Designing a small binder for an anti-sigma factor antagonist

The target is an anti-sigma factor antagonist from Bacillota bacteria, possibly a single domain of the full protein.

Target sequence: MGFRKEIIEREGKPPIINLYGELDIYATQDFKNDSIELLKSSQDDLYLDFTNLDYIDSTGLGALISILKESQEIGKNIYLIEVNDRIRKLFKITQLEDMFKFIGEIDE

The binder is a helical miniprotein of 66 residues.

Starting design: EREERERLREREERIEILIRRLFRLLFLADLRSGGGSSSAATAARIAAMNRLIREFFELDEELRRQ

Computed backbone of the complex, before any changes:
Amino acid sequence: MGFRKEIIEREGKPPIINLYGELDIYATQDFKNDSIELLKSSQDDLYLDFTNLDYIDSTGLGALISILKESQEIGKNIYLIEVNDRIRKLFKITQLEDMFKFIGEIDE
Amino acid sequence: EREERERLREREERIEILIRRLFRLLFLADLRSGGGSSSAATAARIAAMNRLIREFFELDEELRRQ
């Protein structure tokens, strides 16, 4: 099962990256680079939508940490949408849960 | 069976502990030090941790089906 992402830019609203499949070592570099580039070019916070993400490993978590550090340096927030219970539990056991902001869907 | 479910839960708990310890060593320590150690040893540890993560997800799925 591969990885795919879809960047959604909306007029007057924060950008969203929809994640699909498995975020592992084969996908993490491109995902990290594209996310950081979007953070720097956008005027708003960044939303990562986990609805269709089935798997993430340690390199995927590492990429999220790198994206988080960049967001903090430029004063923006990162929100993780619809993280399922299995992946959320991985955030808990790796002690990352308190570092990220989890939401069920984008609110207005 | 109840005994099998208990064995699966115990194994899941052991895997959680291993993942937590390895992740701290590989990713959080690297953030403080700003660099990696031996690349061959680091790659092997990352691969081992990712095998544990995949097993963790498989066990969690099995326990939810039971």

The target's site combines helical residues, including Ser58, Ile65, Arg86, Lys89, Leu90 and Ile93, with loop residues such as Tyr55 and Asp57. The binder faces it with helices 1 and 3. All structures and binding effects here are computed, not measured. Each design makes one or two swaps in the binder and is compared with the current lead, initially the starting design.

1. Is binding gained or reduced with Arg64 to Lys, in helix 3? Prediction: Neither; it is about unchanged. Arginine sits near the target's like-charged Arg86, while lysine keeps the positive charge and only grazes the target's Asp85. The lead stays.

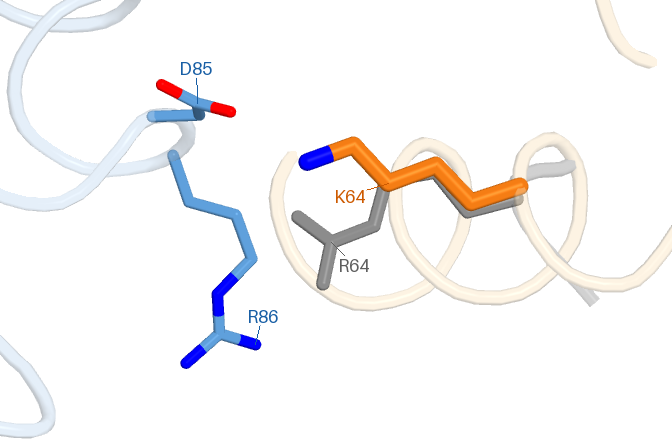
Arg64 to Lys near target Asp85 and Arg86, with the old side chain gray, the new one orange and target residues blue. The close-ups each come from a single predicted structure, whose polar contacts are dashed; the discussion ignores those that don't recur across predictions.

2. Does the Phe27 to Leu variant, altered in helix 1, lose affinity? Prediction: No, affinity is roughly preserved. Phenylalanine rests on the target's Ser58 and Gly62, whereas leucine makes no lasting contact, so that packing seems dispensable. The swap is not kept.

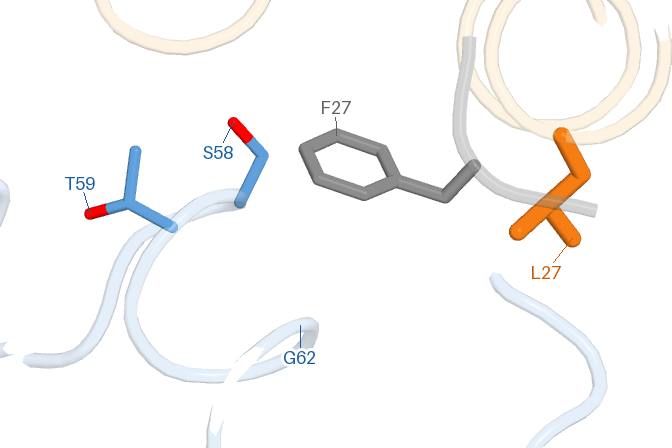
Phe27 to Leu, with target Ser58, Thr59 and Gly62.

3. Would Glu12 to Pro, in helix 1, tighten or loosen the grip on the target? Prediction: Loosen it. The target's Lys89 loses its salt bridges to both Glu12 and the binder's Asp60. Proline has no charge to offer and may also distort the helix.

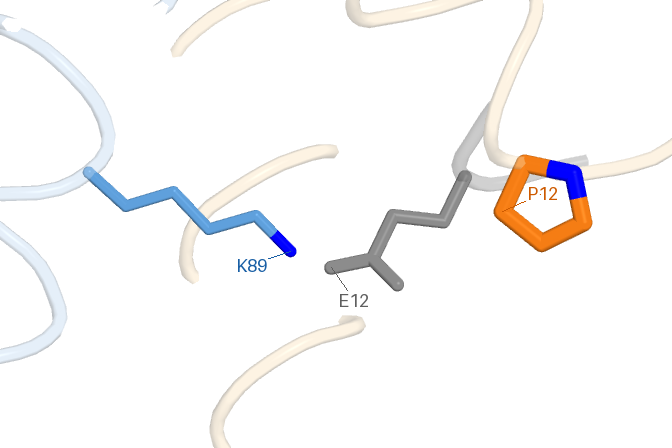
Glu12 to Pro, with target Lys89.

4. Does Leu31 to Thr, in a loop, make this binder stickier? Prediction: Yes, stickier. Leucine only brushes the target's Lys69, and the smaller, more polar threonine has no consistent partner, so the contacts leave the gain unexplained. This design becomes the current lead.

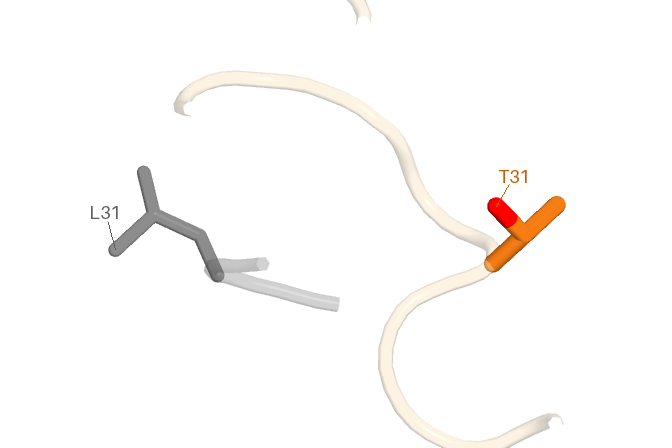
Leu31 to Thr, with the old binder laid onto the new pose and no target residue close enough to draw.

5. Is Phe57 to Gln, in helix 3, deleterious to binding? Prediction: Yes, deleterious. Phenylalanine lies against the target's Tyr55, Arg86 and Leu90; glutamine keeps Tyr55 and Leu90 but loses Arg86. A flat ring probably covers this patch better than a flexible polar chain.

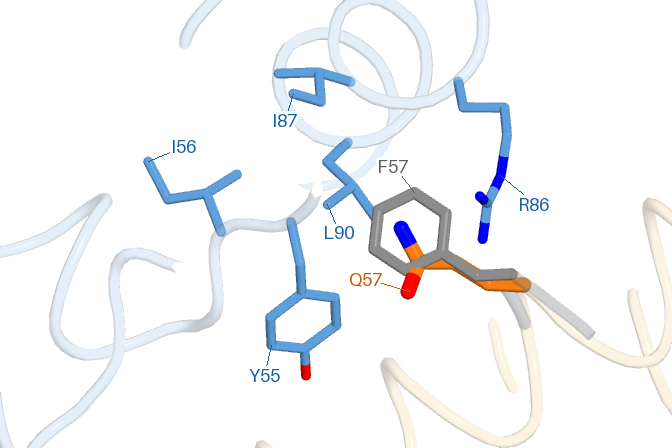
Phe57 to Gln, with target Tyr55, Arg86 and Leu90.

6. Is binding gained or reduced with Leu28 to Glu, in helix 1? Prediction: Reduced. Leucine lightly touches the target's Ile65, Thr94 and Leu96, and glutamate holds none of them. The binder's Phe27 also shifts from target Ser58 and Gly62 to Ile65. Charge may be unwelcome beside this largely nonpolar surface.

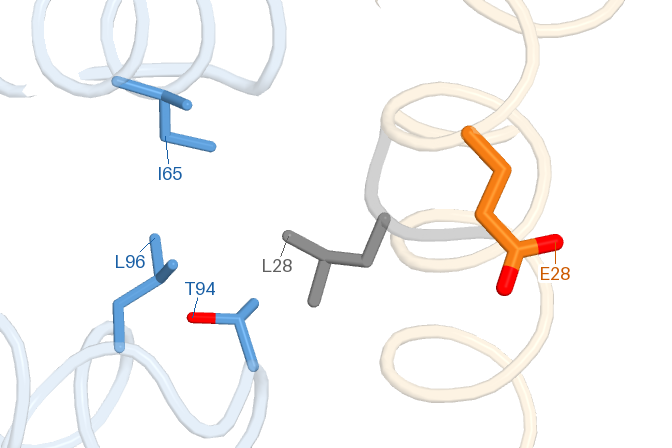
Leu28 to Glu, with target Ile65, Thr94 and Leu96.

7. Does the Met49 to Leu variant, altered in helix 3, lose affinity? Prediction: No, it gains affinity. Both side chains sit against the target's Ser58, so no new contact accounts for this; the less flexible leucine may simply fit better. The current lead now carries Thr31 and Leu49.

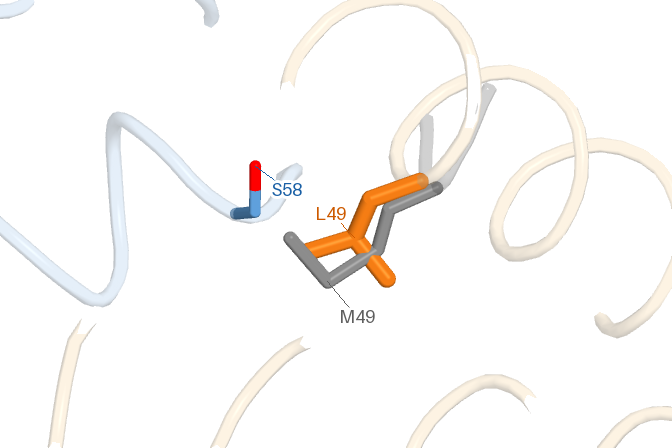
Met49 to Leu, with target Ser58.

8. Would Leu49 to Phe, at that same position, tighten or loosen the grip? Prediction: Loosen it greatly. Leucine packs against the target's Ser58, but with phenylalanine the binder cannot be placed reliably. A space that accepts methionine or leucine may be too tight for a rigid ring.

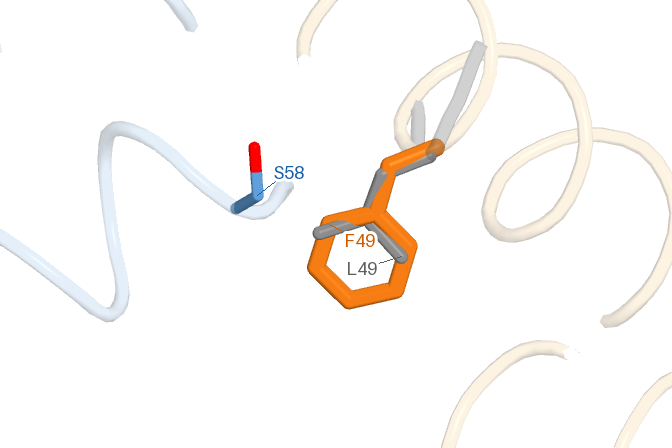
Leu49 to Phe, with target Ser58.

9. Do Glu12 to Asp and Phe27 to His, both in helix 1, make the binder stickier? Prediction: No, less sticky. Aspartate preserves the salt bridge to the target's Lys89. Histidine only skims the target's Ser58, Gly62 and Ile65, where phenylalanine packed on the first two. Since leucine also gave up that packing without penalty, the loss cannot simply be blamed on it, and either swap could be responsible.

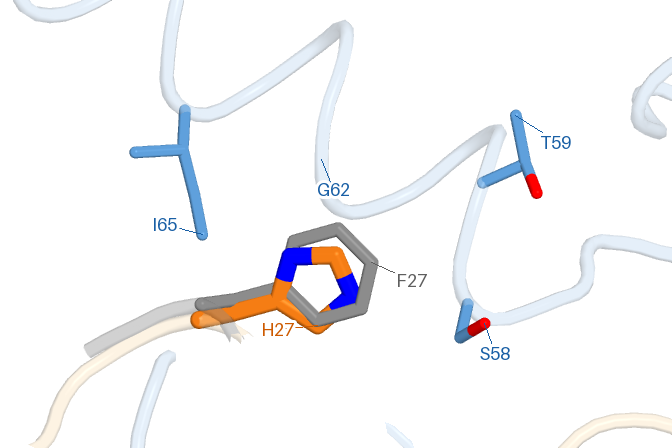
Phe27 to His, with target Ser58, Gly62 and Ile65.

10. Is Phe57 to Tyr deleterious to binding? Prediction: No, it is about neutral. Tyrosine keeps the ring's contacts with the target's Tyr55, Arg86 and Leu90, and adds a hydrogen bond to the backbone of target Ile56. That bond brings no evident benefit, and the lead keeps phenylalanine.

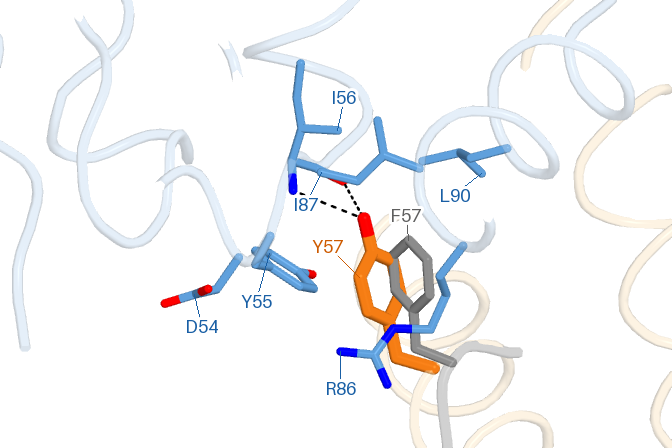
Phe57 to Tyr, with target Tyr55, Ile56, Arg86 and Leu90.

11. Is binding gained or reduced with Ile19 to Arg, in helix 1? Prediction: Sharply reduced. Isoleucine makes a hydrophobic contact with the target's Ile93, while the arginine variant has no dependable bound pose. A long, charged side chain is probably hard to accommodate there.

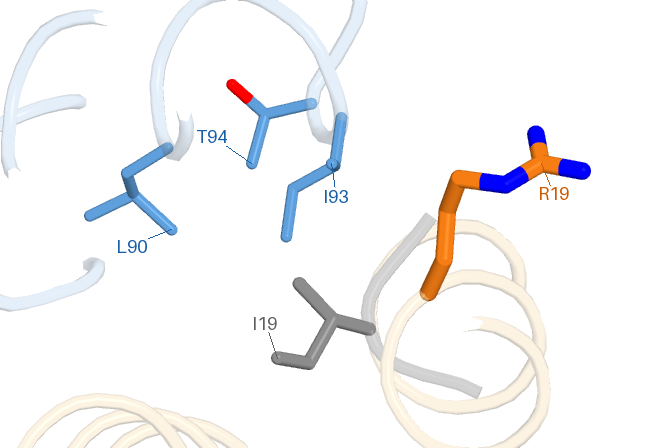
Ile19 to Arg, laid onto the earlier design's pose, with target Leu90, Ile93 and Thr94.

12. Does a variant with Leu28 to Tyr and, in helix 3, Ile46 to Leu lose affinity? Prediction: Yes, affinity is lost. Tyrosine replaces leucine's light contacts with hydrogen bonds to the target backbone at Thr94 and Gln95. Binder position 46 grazes target Ser58 and Thr59 either way, and the binder's Asn50 loses a hydrogen bond to target Asp57. The two swaps' effects cannot be separated.

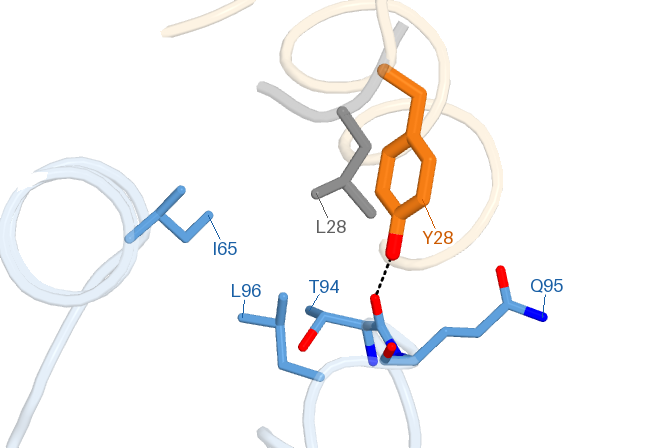
Leu28 to Tyr, with target Ile65, Thr94, Gln95 and Leu96.

13. Would Glu16 to Lys with Leu28 to Phe, both in helix 1, tighten or loosen the grip? Prediction: Neither, likely. Lysine leans on the target's Ile93 as glutamate did, while phenylalanine settles against the target's Ile65, Leu96 and Met99. Despite the fuller hydrophobic contact, the pair does not displace the lead; opposing effects could be cancelling.

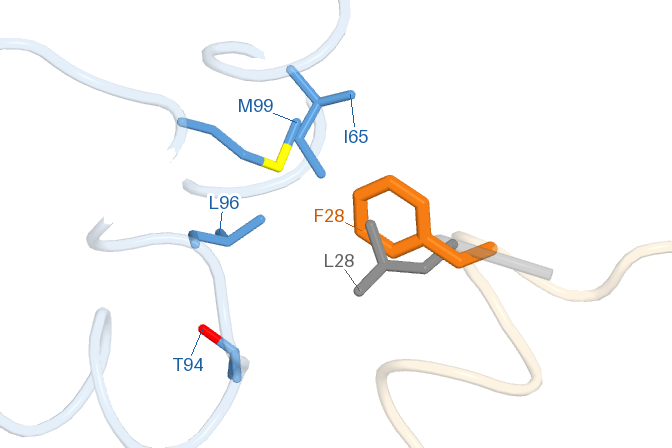
Leu28 to Phe, with target Ile65, Leu96 and Met99.

14. Do Glu16 to Arg and Phe57 to Trp make the binder stickier? Prediction: No, less sticky. Arginine still meets the target's Ile93, and tryptophan its Tyr55, Arg86 and Leu90. However, the binder's Arg54 and Arg64 lose their packing on target Tyr55 and Arg86, respectively. The larger ring may crowd its neighbors, though the charge reversal could also matter.

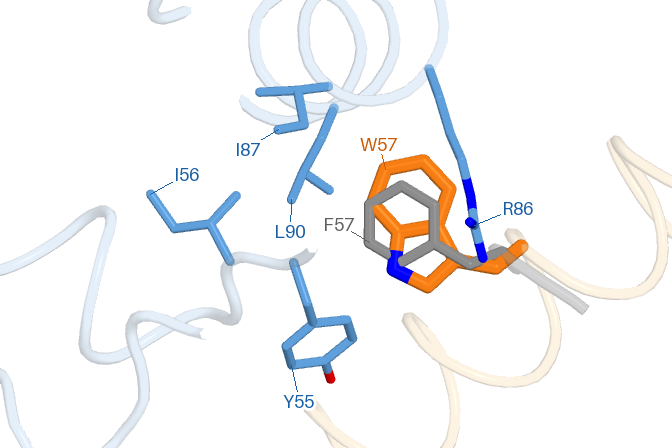
Phe57 to Trp, with target Tyr55, Arg86 and Leu90.

15. Is Ile53 to Glu, in helix 3, deleterious to binding? Prediction: Yes, severely. Isoleucine nestles among the target's Tyr55, Asp57, Ser58 and Leu90; with glutamate, no convincing complex emerges. Burying a negative charge, especially beside that aspartate, is probably costly.

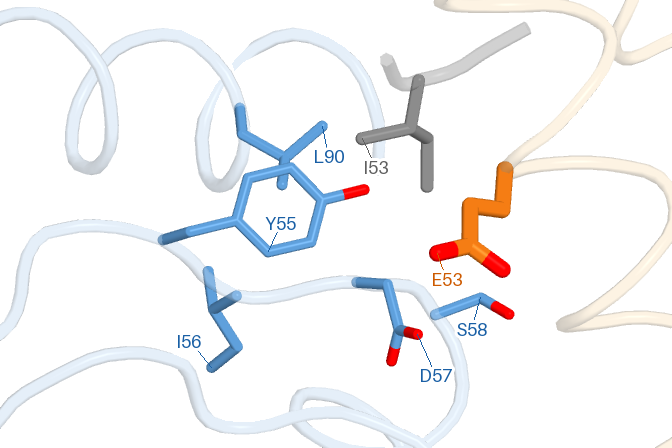
Ile53 to Glu, laid onto the earlier design's pose, with target Tyr55, Asp57, Ser58 and Leu90.

16. Is binding gained or reduced with Arg54 to Lys and Phe56 to Ile, both in helix 3? Prediction: Greatly reduced. Arginine packs on the target's Tyr55, which lysine scarcely reaches. Phenylalanine covers the target's Lys89 and Ile93, whereas isoleucine just brushes Ile93. Both swaps remove a broad, flat group, and either or both may cause the drop.

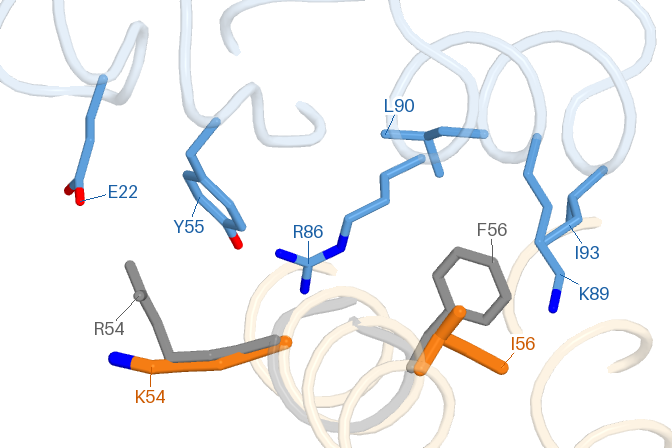
Arg54 to Lys and Phe56 to Ile, with target Tyr55, Lys89 and Ile93.

17. Does a variant with Phe27 to Tyr and Arg64 to Asp lose affinity? Prediction: No, it gains affinity. Tyrosine retains the packing on the target's Ser58 and Gly62 and adds a hydrogen bond to Ser58. Aspartate turns a like-charge encounter with the target's Arg86 into a salt bridge, and the binder's Asp60 now pairs with Arg86 too. Either swap could supply the gain, and both enter the current lead.

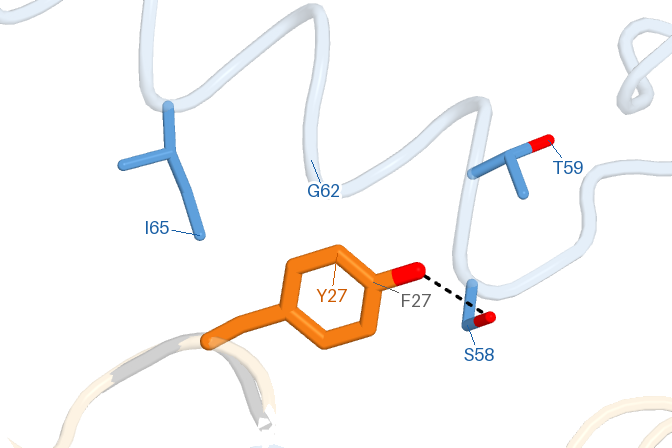
Phe27 to Tyr, with target Ser58, Thr59, Gly62 and Ile65.

The best design overall is design 17, carrying Phe27 to Tyr, Leu31 to Thr, Met49 to Leu and Arg64 to Asp. Its modelled interface is confident, and it is predicted to bind far better than the starting design.

Final design: EREERERLREREERIEILIRRLFRLLYLADTRSGGGSSSAATAARIAALNRLIREFFELDEELDRQ

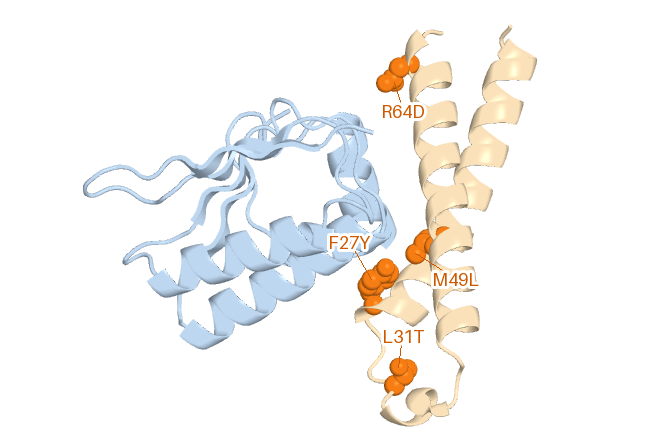
The final complex, with the target pale blue, the binder pale orange and side chains that differ from the start as orange spheres.

For this target, the predictions favor a hydrophobic center. The binder's Ile19 meets target Ile93, its Ile53 sits between target Tyr55 and Leu90, and its Leu49 rests on target Ser58. Binder Phe23, never varied, spans target Leu61, Ile65 and Leu96. Binder position 57 suits phenylalanine or tyrosine, and Arg54 and Phe56 are best retained until tested separately.

Around that center, the predictions favor acidic binder residues at 12, 60 and 64 facing the target's Lys89 and Arg86. Tyr27, favored together with Asp64, joins the binder's Asn50 in hydrogen bonding to target Ser58, and threonine is preferred to leucine at binder position 31. The binder swaps they argue against are arginine at 19, glutamate at 28 or 53, proline at 12, phenylalanine at 49 and glutamine at 57.